Designing a minibinder for a glyoxalase-like protein

The target, a glyoxalase-like domain-containing protein from Synechococcales, poses a chemical problem in two parts. Its strand edges offer backbone groups that need hydrogen-bond partners, while the hydrophobic side chains beside them need cover from water. A 63-residue minibinder has to supply both with one fold.

Target sequence: MNPLQISLVLAAHNPKALSHFYAALFNATICAGKADHHKILDLGNGLRLEIYRPSQHRPFPVAGRALSVCLKRPAHPTPLVELEHHVSHALSLGGSVVEPARLEPFGAECWMNDPEGNAFLLLIPIARSEGSA

Starting binder: MPEIVAVMLREKDAKGVSGDNTVPLPLTVDGEERTVRVPFVRHGDWLRVDLDDIQRAVRAQDQ

Structure prediction before any mutation:
Amino acid sequence: MNPLQISLVLAAHNPKALSHFYAALFNATICAGKADHHKILDLGNGLRLEIYRPSQHRPFPVAGRALSVCLKRPAHPTPLVELEHHVSHALSLGGSVVEPARLEPFGAECWMNDPEGNAFLLLIPIARSEGSA
Amino acid sequence: MPEIVAVMLREKDAKGVSGDNTVPLPLTVDGEERTVRVPFVRHGDWLRVDLDDIQRAVRAQDQ
């Protein structure tokens, strides 16, 4: 039995540029052989992110149904410091910050926009570098 | 180690949220559009749906 192929779908004005943003930021592979108006990123484990340019047959979704993704990086003992490197990387690729980075009990996080204004979350879990006695 | 681990849905925009902490998620399976009910965890004003839970829900629906 073949594994199921599950695709999460994101509409974009420029799928080529947007797929490059996410591929560079998340170290994801862009699948070969797809048109400039329809790019696919391999997320592993049979999961894919399809980024497509809307048309009459497949219009932009209704407001509030845009896909947002969560990128989780390896845990770090100083997760805000580590998060800043990833925020800087996303900024250099054309992203922007939605809310200031914050520290939570589980780690550090920052809500960002991709270059087309879709929200996504950067998350660095806190690593326990030492246990309490 | 996976880089993308979840999809996030803004709670105020989510439709069909159920009291068993599930929500309908549109996706495609083998090229066909579907809506699959998936479990979530609240994360501030957002609902977090882990990718592993999406896989499990799709397999359960695909009996």

All structures and binding outcomes here are computed by a model, and none is measured. At the start, binder strand 1 pairs with the target strand running from Ser68 to Lys72, binder strand 2 pairs with target Ser7, and the binder's helix covers nearby hydrophobic residues. Each round makes mutations in the reference, meaning the best binder so far, and is judged against it. Mutations are carried forward only when a new reference is named.

1. Q: What do E3G and M8R do together? In binder strand 1, Glu3 forms a salt bridge with target Arg73, and Met8 lies against target Ser68, Cys70, Trp111 and Leu121. A: The predicted effect is strongly negative, and no reliable bound arrangement emerges. Glycine may loosen the strand while arginine puts charge on a largely nonpolar patch, but their effects cannot be separated.

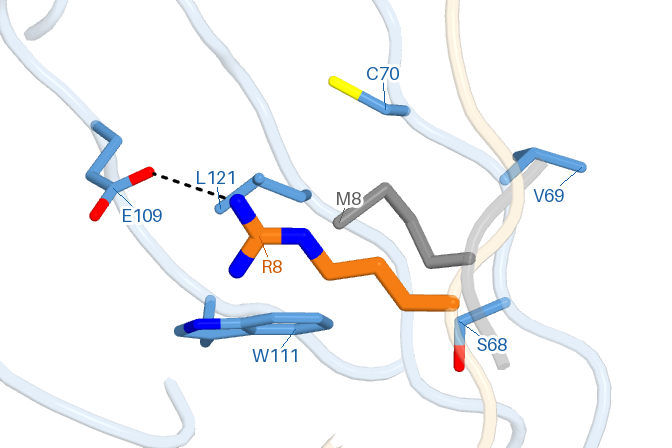
Close-up of M8R near target Cys70, Trp111 and Leu121, with the old side chain gray, the new one orange and target residues blue. The close-ups each come from a single predicted structure, whose polar contacts are dashed; only those that persist from model to model count as bonds in the text.

2. Q: Binder Val7 rests on target Leu8 and Leu67. What follows from V7I? A: Predicted binding is reduced. Isoleucine touches the same leucines, but the backbone hydrogen bond from binder Val5 to target Cys70 disappears. The extra carbon may nudge the paired strands apart.

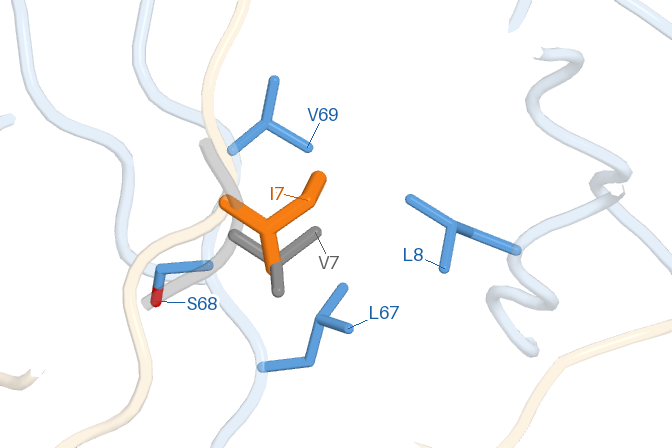
V7I beside target Leu8, Leu67, Ser68 and Val69.

3. Q: How do V5W, D13Q and Q55Y fare? Binder Val5 pairs with target Cys70, Asp13 touches target Gly64, and Gln55 in the helix hydrogen-bonds to the backbone of target Asn45. A: The set is predicted to weaken binding. Tyr55 reaches target Leu4 and Ile6, and Gln13 keeps the old contact, but Trp5 only grazes the target and loses its backbone bond. That lost pairing may outweigh the new packing.

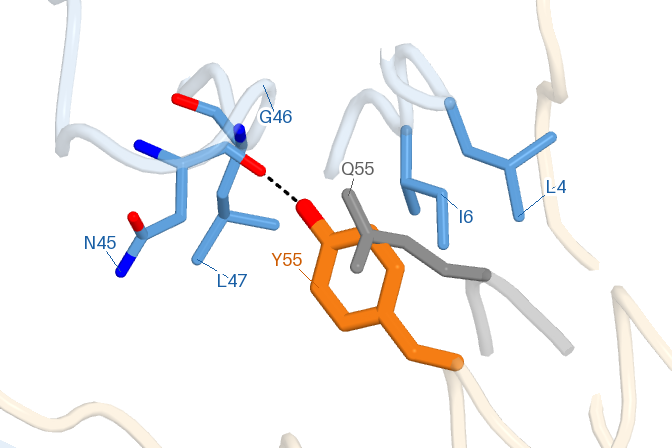
Q55Y with target Leu4, Ile6, Asn45 and Leu47.

4. Q: Binder Ile4 sits among target Phe26, Leu43 and Val69, while binder Leu27 and Val58 cover target Ile6. What happens with I4Y, L27W and V58M? A: The predicted effect is negative. The binder shifts, and Tyr4 leaves the hydrophobic cluster for target Lys72, although the other two positions still cover Ile6. The three larger side chains may be too bulky for the original fit.

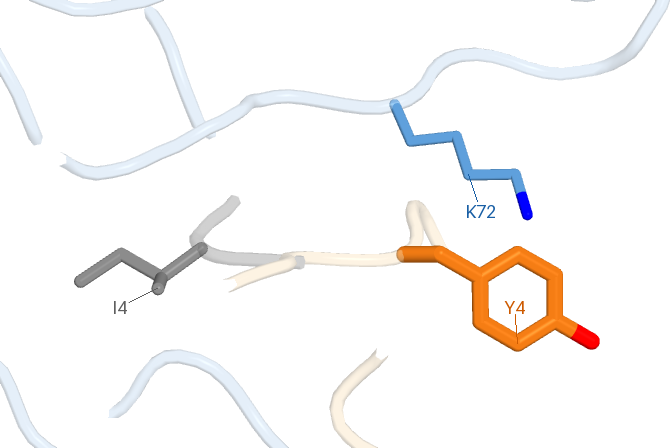
I4Y near target Lys72, with the old binder overlaid on the new pose.

5. Q: What comes of A6M with D13Y? Binder Ala6 makes a backbone hydrogen bond to target Cys70, and the loop residue Asp13 meets target Gly64. A: Predicted binding is reduced. Met6 adds contacts with target Cys70, Lys72 and Leu123, and Tyr13 brushes target Arg65. However, the binder moves and its Val5 loses the bond to Cys70, suggesting that the added packing costs strand alignment.

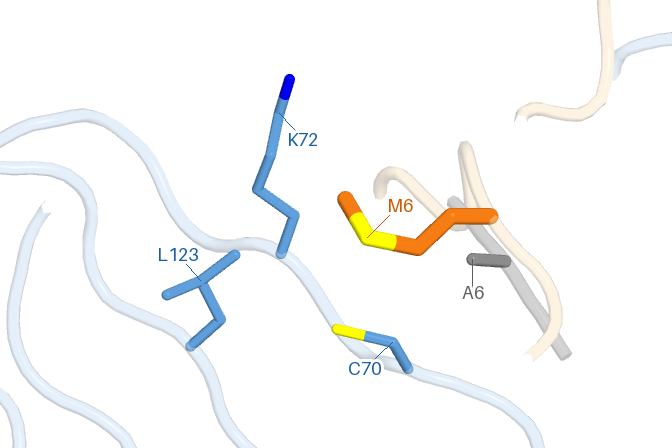
A6M alongside target Cys70, Lys72 and Leu123.

6. Q: Binder Met8 pairs with target Ser68 and spans target Cys70, Trp111 and Leu121. What does M8Q do alone? A: It is predicted to weaken binding. Glutamine keeps the backbone bond, but its side chain rests only on Trp111. A polar amide probably covers this patch less well than methionine's flexible, nonpolar thioether.

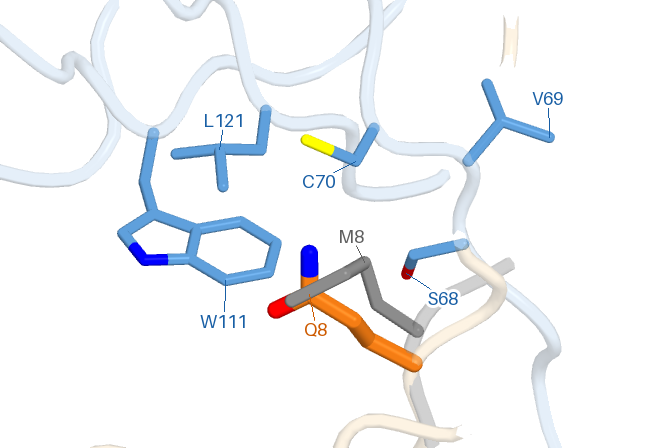
M8Q facing target Ser68, Cys70, Trp111 and Leu121.

7. Q: What is the effect of I4T, A6R and M8D? Along binder strand 1, Ile4 contacts the cluster around target Phe26, Ala6 pairs with target Cys70, and Met8 covers target Trp111. A: Predicted binding is greatly reduced, and the binder cannot be placed with confidence. Trading hydrophobic side chains for polar and charged ones likely makes the strand costly to bury, though no single mutation can be blamed.

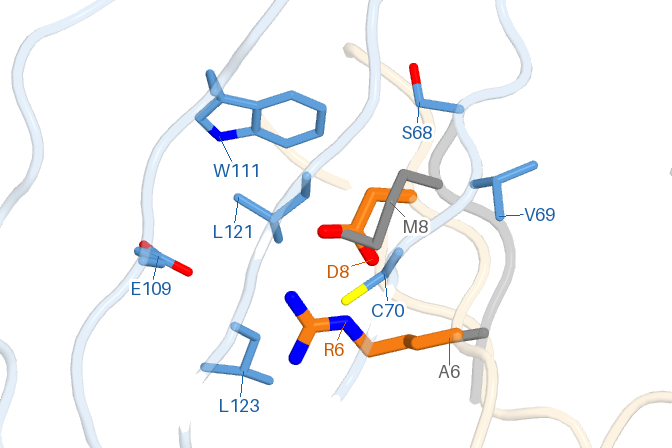
M8D and A6R near target Cys70, Glu109, Trp111 and Leu121.

8. Q: Binder Glu3 lies against target Phe26, Leu71 and Arg73, and binder Leu27 and Val58 touch target Ile6. How do E3D, L27T and V58I perform? A: Their predicted effect is negative. The model gives no dependable complex to inspect. A shorter acid and less hydrophobic cover for Ile6 are both possible causes.

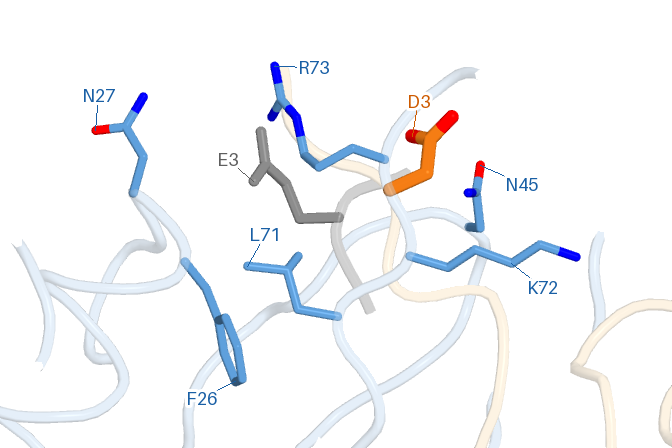
E3D with target Phe26, Leu71, Lys72 and Arg73.

9. Q: What results from I4Q, M8F and L51K? Binder Ile4 and Leu51 both contact target Leu43, while Met8 reaches target Trp111 and Leu121. A: The combination is predicted to weaken binding sharply, leaving the binder's position uncertain. Burying an amide and a charge near Leu43 is plausibly expensive. Whether phenylalanine alone would suit position 8 remains open.

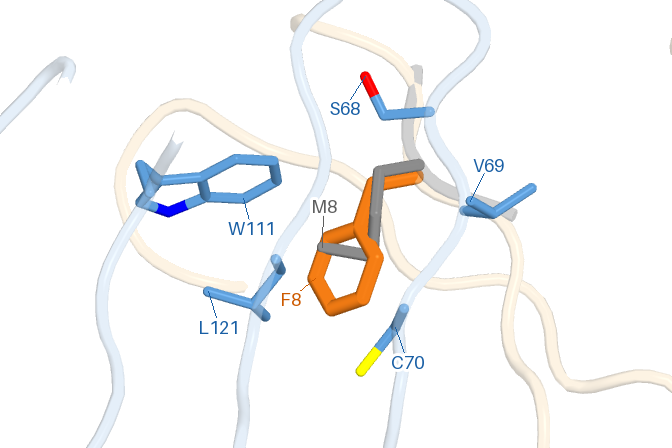
M8F beside target Cys70, Trp111 and Leu121.

10. Q: Binder Glu3 bridges to target Arg73, His43 in strand 4 meets target Phe106, Glu109 and Leu121, and Gln55 bonds to target Asn45. What do E3D, H43Q and Q55M change? A: Predicted binding is reduced. Asp3 hardly reaches the target, Gln43 keeps a hydrogen bond to Glu109 but leaves Leu121, and Met55 turns to target Leu4 and Ile6. The polar links lost at positions 3 and 55 may account for the decline.

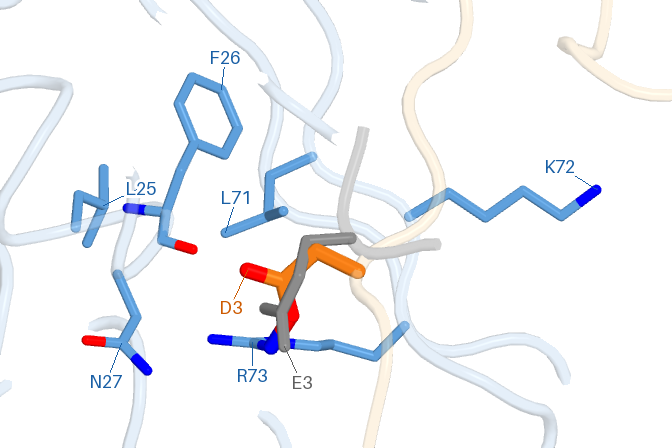
E3D shown near target Leu71, Lys72 and Arg73.

11. Q: How does the binder respond to E3I, V7Y and E33Q? Its Glu3 pairs with target Lys72 and bridges to Arg73, its Val7 touches target Leu8 and Leu67, and its Glu33 has no lasting contact. A: The predicted effect is negative. Ile3 lacks both polar links, Tyr7 keeps the leucines, and Gln33 stays free. Binder Ile4 now pairs with target Lys72, which suggests that the strand has slipped into a less favorable register.

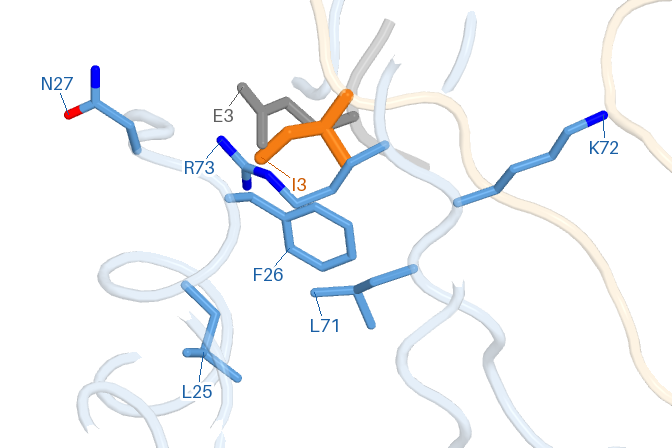
E3I next to target Phe26, Lys72 and Arg73.

12. Q: Binder Pro2, in the opening loop, only brushes target Lys72, Asp30 bonds to the backbone of target Gln5, and Gln55 to that of target Asn45. What do P2F, D30N and Q55R bring? A: Predicted binding is improved, and this design becomes the reference. Phe2 settles among target Leu25, Phe26, Leu71, Lys72, Arg73, His86 and Leu122. Asn30 keeps the Gln5 bonds and Arg55 lies along target Asn45 and Leu47, while binder Glu3 gives up its salt bridge. Filling a largely hydrophobic pocket with an aromatic ring is a plausible source of the gain, but the three mutations share the credit.

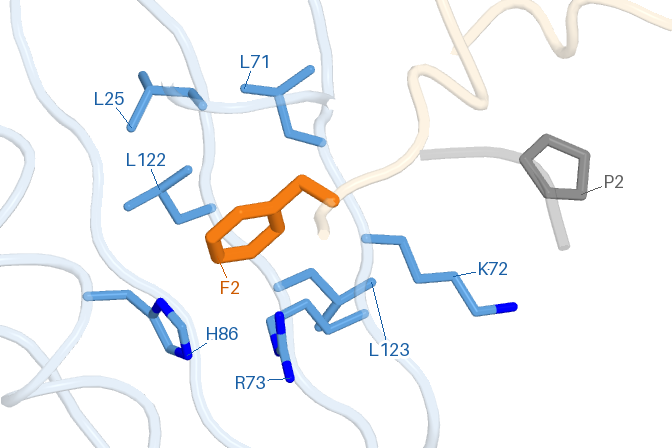
P2F among target Leu25, Leu71, Arg73, His86 and Leu122, with the old binder overlaid on the new pose.

13. Q: What does L51R do where the binder's helix touches target Leu47? A: Predicted binding is essentially unchanged, so the reference keeps leucine. Arginine holds the Leu47 contact and adds a hydrogen bond to the backbone of target Gly44. Its hydrocarbon stem may stand in for leucine, with the new bond merely repaying the cost of shedding water.

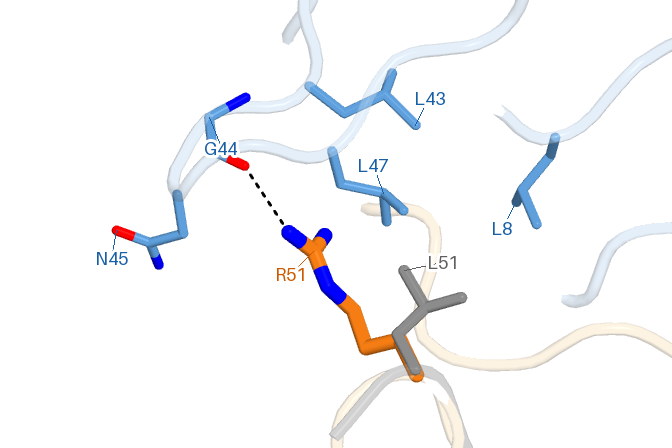
L51R near target Leu43, Gly44 and Leu47.

14. Q: Ile54, in the binder's helix, makes only faint contact with target Ile6 and Leu8. What follows from I54W? A: The predicted effect is strongly negative. Tryptophan presses against target Ile6, Leu8 and Leu47, while binder Met1, His43 and Arg55 lose contacts. Those changes hardly explain so large a drop, although the bulky ring could strain the binder's own packing.

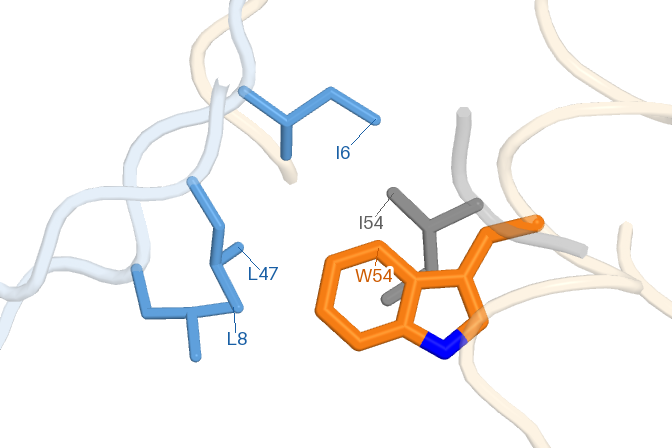
I54W with target Ile6, Leu8 and Leu47.

15. Q: What happens with F2D, E3T and L51R? Binder Phe2 occupies the pocket by target Leu25, Glu3 pairs with target Lys72, and Leu51 touches target Leu47. A: Together they are predicted to weaken binding. Asp2 is out of the pocket, just grazing target Pro74, and the binder shifts, with Thr3 bonding to target Arg73 and Arg51 to the backbone of target Leu43. Since L51R alone is about neutral, the loss probably arises at positions 2 and 3.

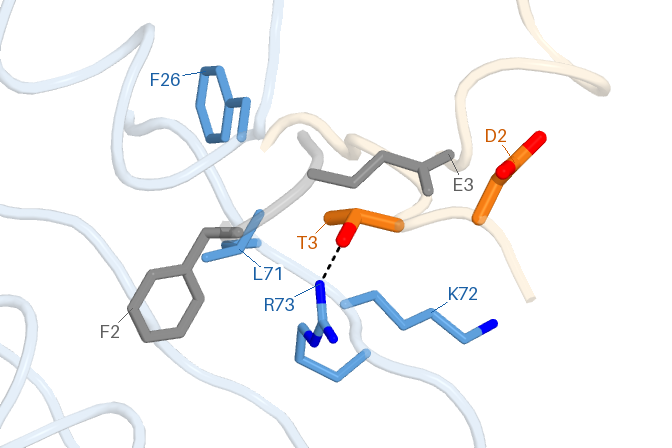
F2D and E3T near target Phe26, Leu71, Lys72 and Arg73, with the old binder overlaid on the new pose.

16. Q: Binder Ala6 engages target Cys70 through its backbone. How does A6H fare? A: Predicted binding is greatly reduced. Histidine keeps that bond but gains no packing, and the modest contact changes elsewhere do not account for the size of the loss. All the larger residues tried here appear in poorer designs, so space may be limited.

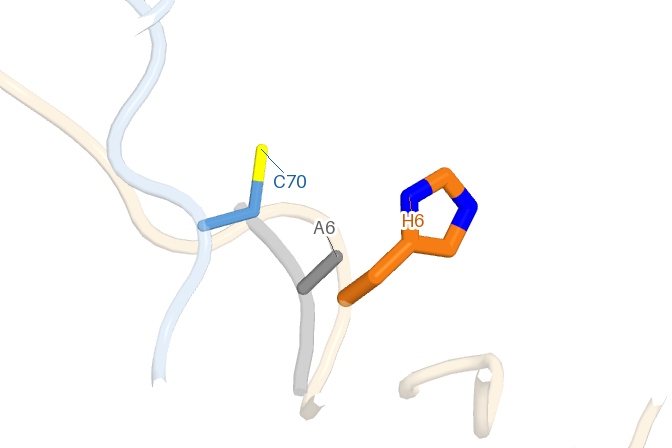
A6H opposite target Cys70.

17. Q: What is the effect of M1S at the binder's tip, where methionine touches target Phe26 and Asn27? A: It is predicted to strengthen binding, and Ser1 joins the reference. Serine still touches Phe26, binder Glu3 gains a salt bridge with target Lys72, and binder Ile4 reaches target Leu8, though some contacts elsewhere lapse. A smaller first residue may let strand 1 seat more comfortably.

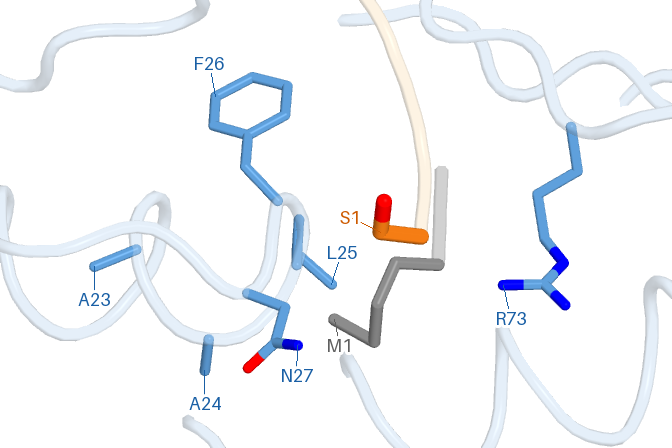
M1S beside target Leu25, Phe26 and Asn27.

18. Q: Binder Ile4 now contacts target Leu8, Phe26, Leu43, Val69 and Leu71, whereas Pro26 in binder strand 2 has no stable target partner. What do I4L and P26R do? A: The predicted effect is positive, and both enter the reference. Leu4 keeps those neighbors and adds target Leu47, while the salt bridge from binder Glu3 disappears. Leucine branches farther from the backbone and may fit the cluster better. Arg26 makes no lasting target contact, but an indirect contribution cannot be excluded.

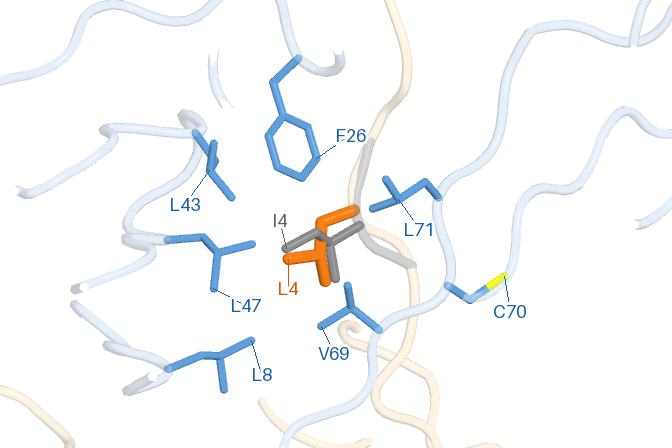
I4L among target Leu8, Phe26, Leu43, Leu47, Val69 and Leu71.

19. Q: What comes of D52A, at a binder helix position with no persistent target contact? A: Predicted binding stays about the same, and the reference keeps aspartate. Alanine is equally unengaged, although binder His43 loses touch with target Phe106. The charge at position 52 seems to matter little.

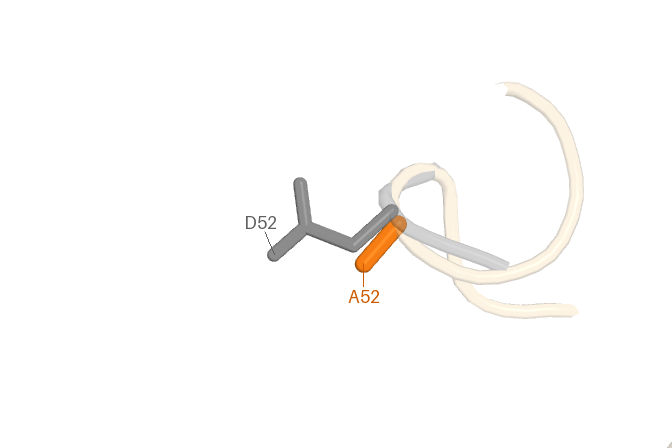
Close-up of D52A, with no target residue near enough to be drawn.

The best design overall comes from round 18 and carries M1S, P2F, I4L, P26R, D30N and Q55R. Its predicted binding is greatly improved over the start, and its interface is modelled with confidence.

Final binder: SFELVAVMLREKDAKGVSGDNTVPLRLTVNGEERTVRVPFVRHGDWLRVDLDDIRRAVRAQDQ

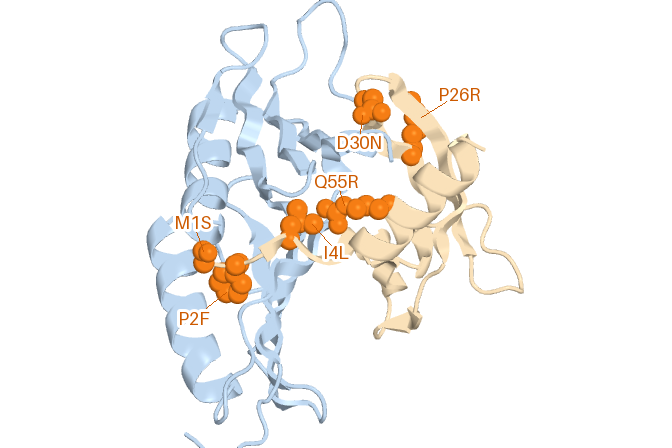
The whole final complex, with the target pale blue, the binder pale orange and the side chains that differ from the start as orange spheres.

The predictions favor a binder whose strand 1 stays in register, with positions 3, 5, 6 and 8 making backbone bonds to target Lys72, Cys70 and Ser68. Around that strand, they favor an aromatic ring at position 2 for the pocket by target Leu25 and Leu122, an aliphatic residue such as leucine at 4 for the cluster around target Phe26 and Leu47, and methionine at 8 against target Trp111. The gains at 2 and 4 come alongside other mutations, so those preferences are inferred. Compact residues suit the remaining places: serine at 1, valine at 5 and 7, and alanine at 6. Glutamate stays at 3, although its salt bridge appears dispensable.

Further support in the model comes from binder Thr28 and Asn30 pairing with target Ser7 and Gln5, binder His43 bonding to target Glu109, binder Trp46 resting on target Trp111, and the helix covering target Leu4 and Leu47. The predictions argue against polar or charged residues at binder positions 2, 4 and 8, and against extra bulk at 5, 6, 7 and 54, even when a larger side chain touches more of the target.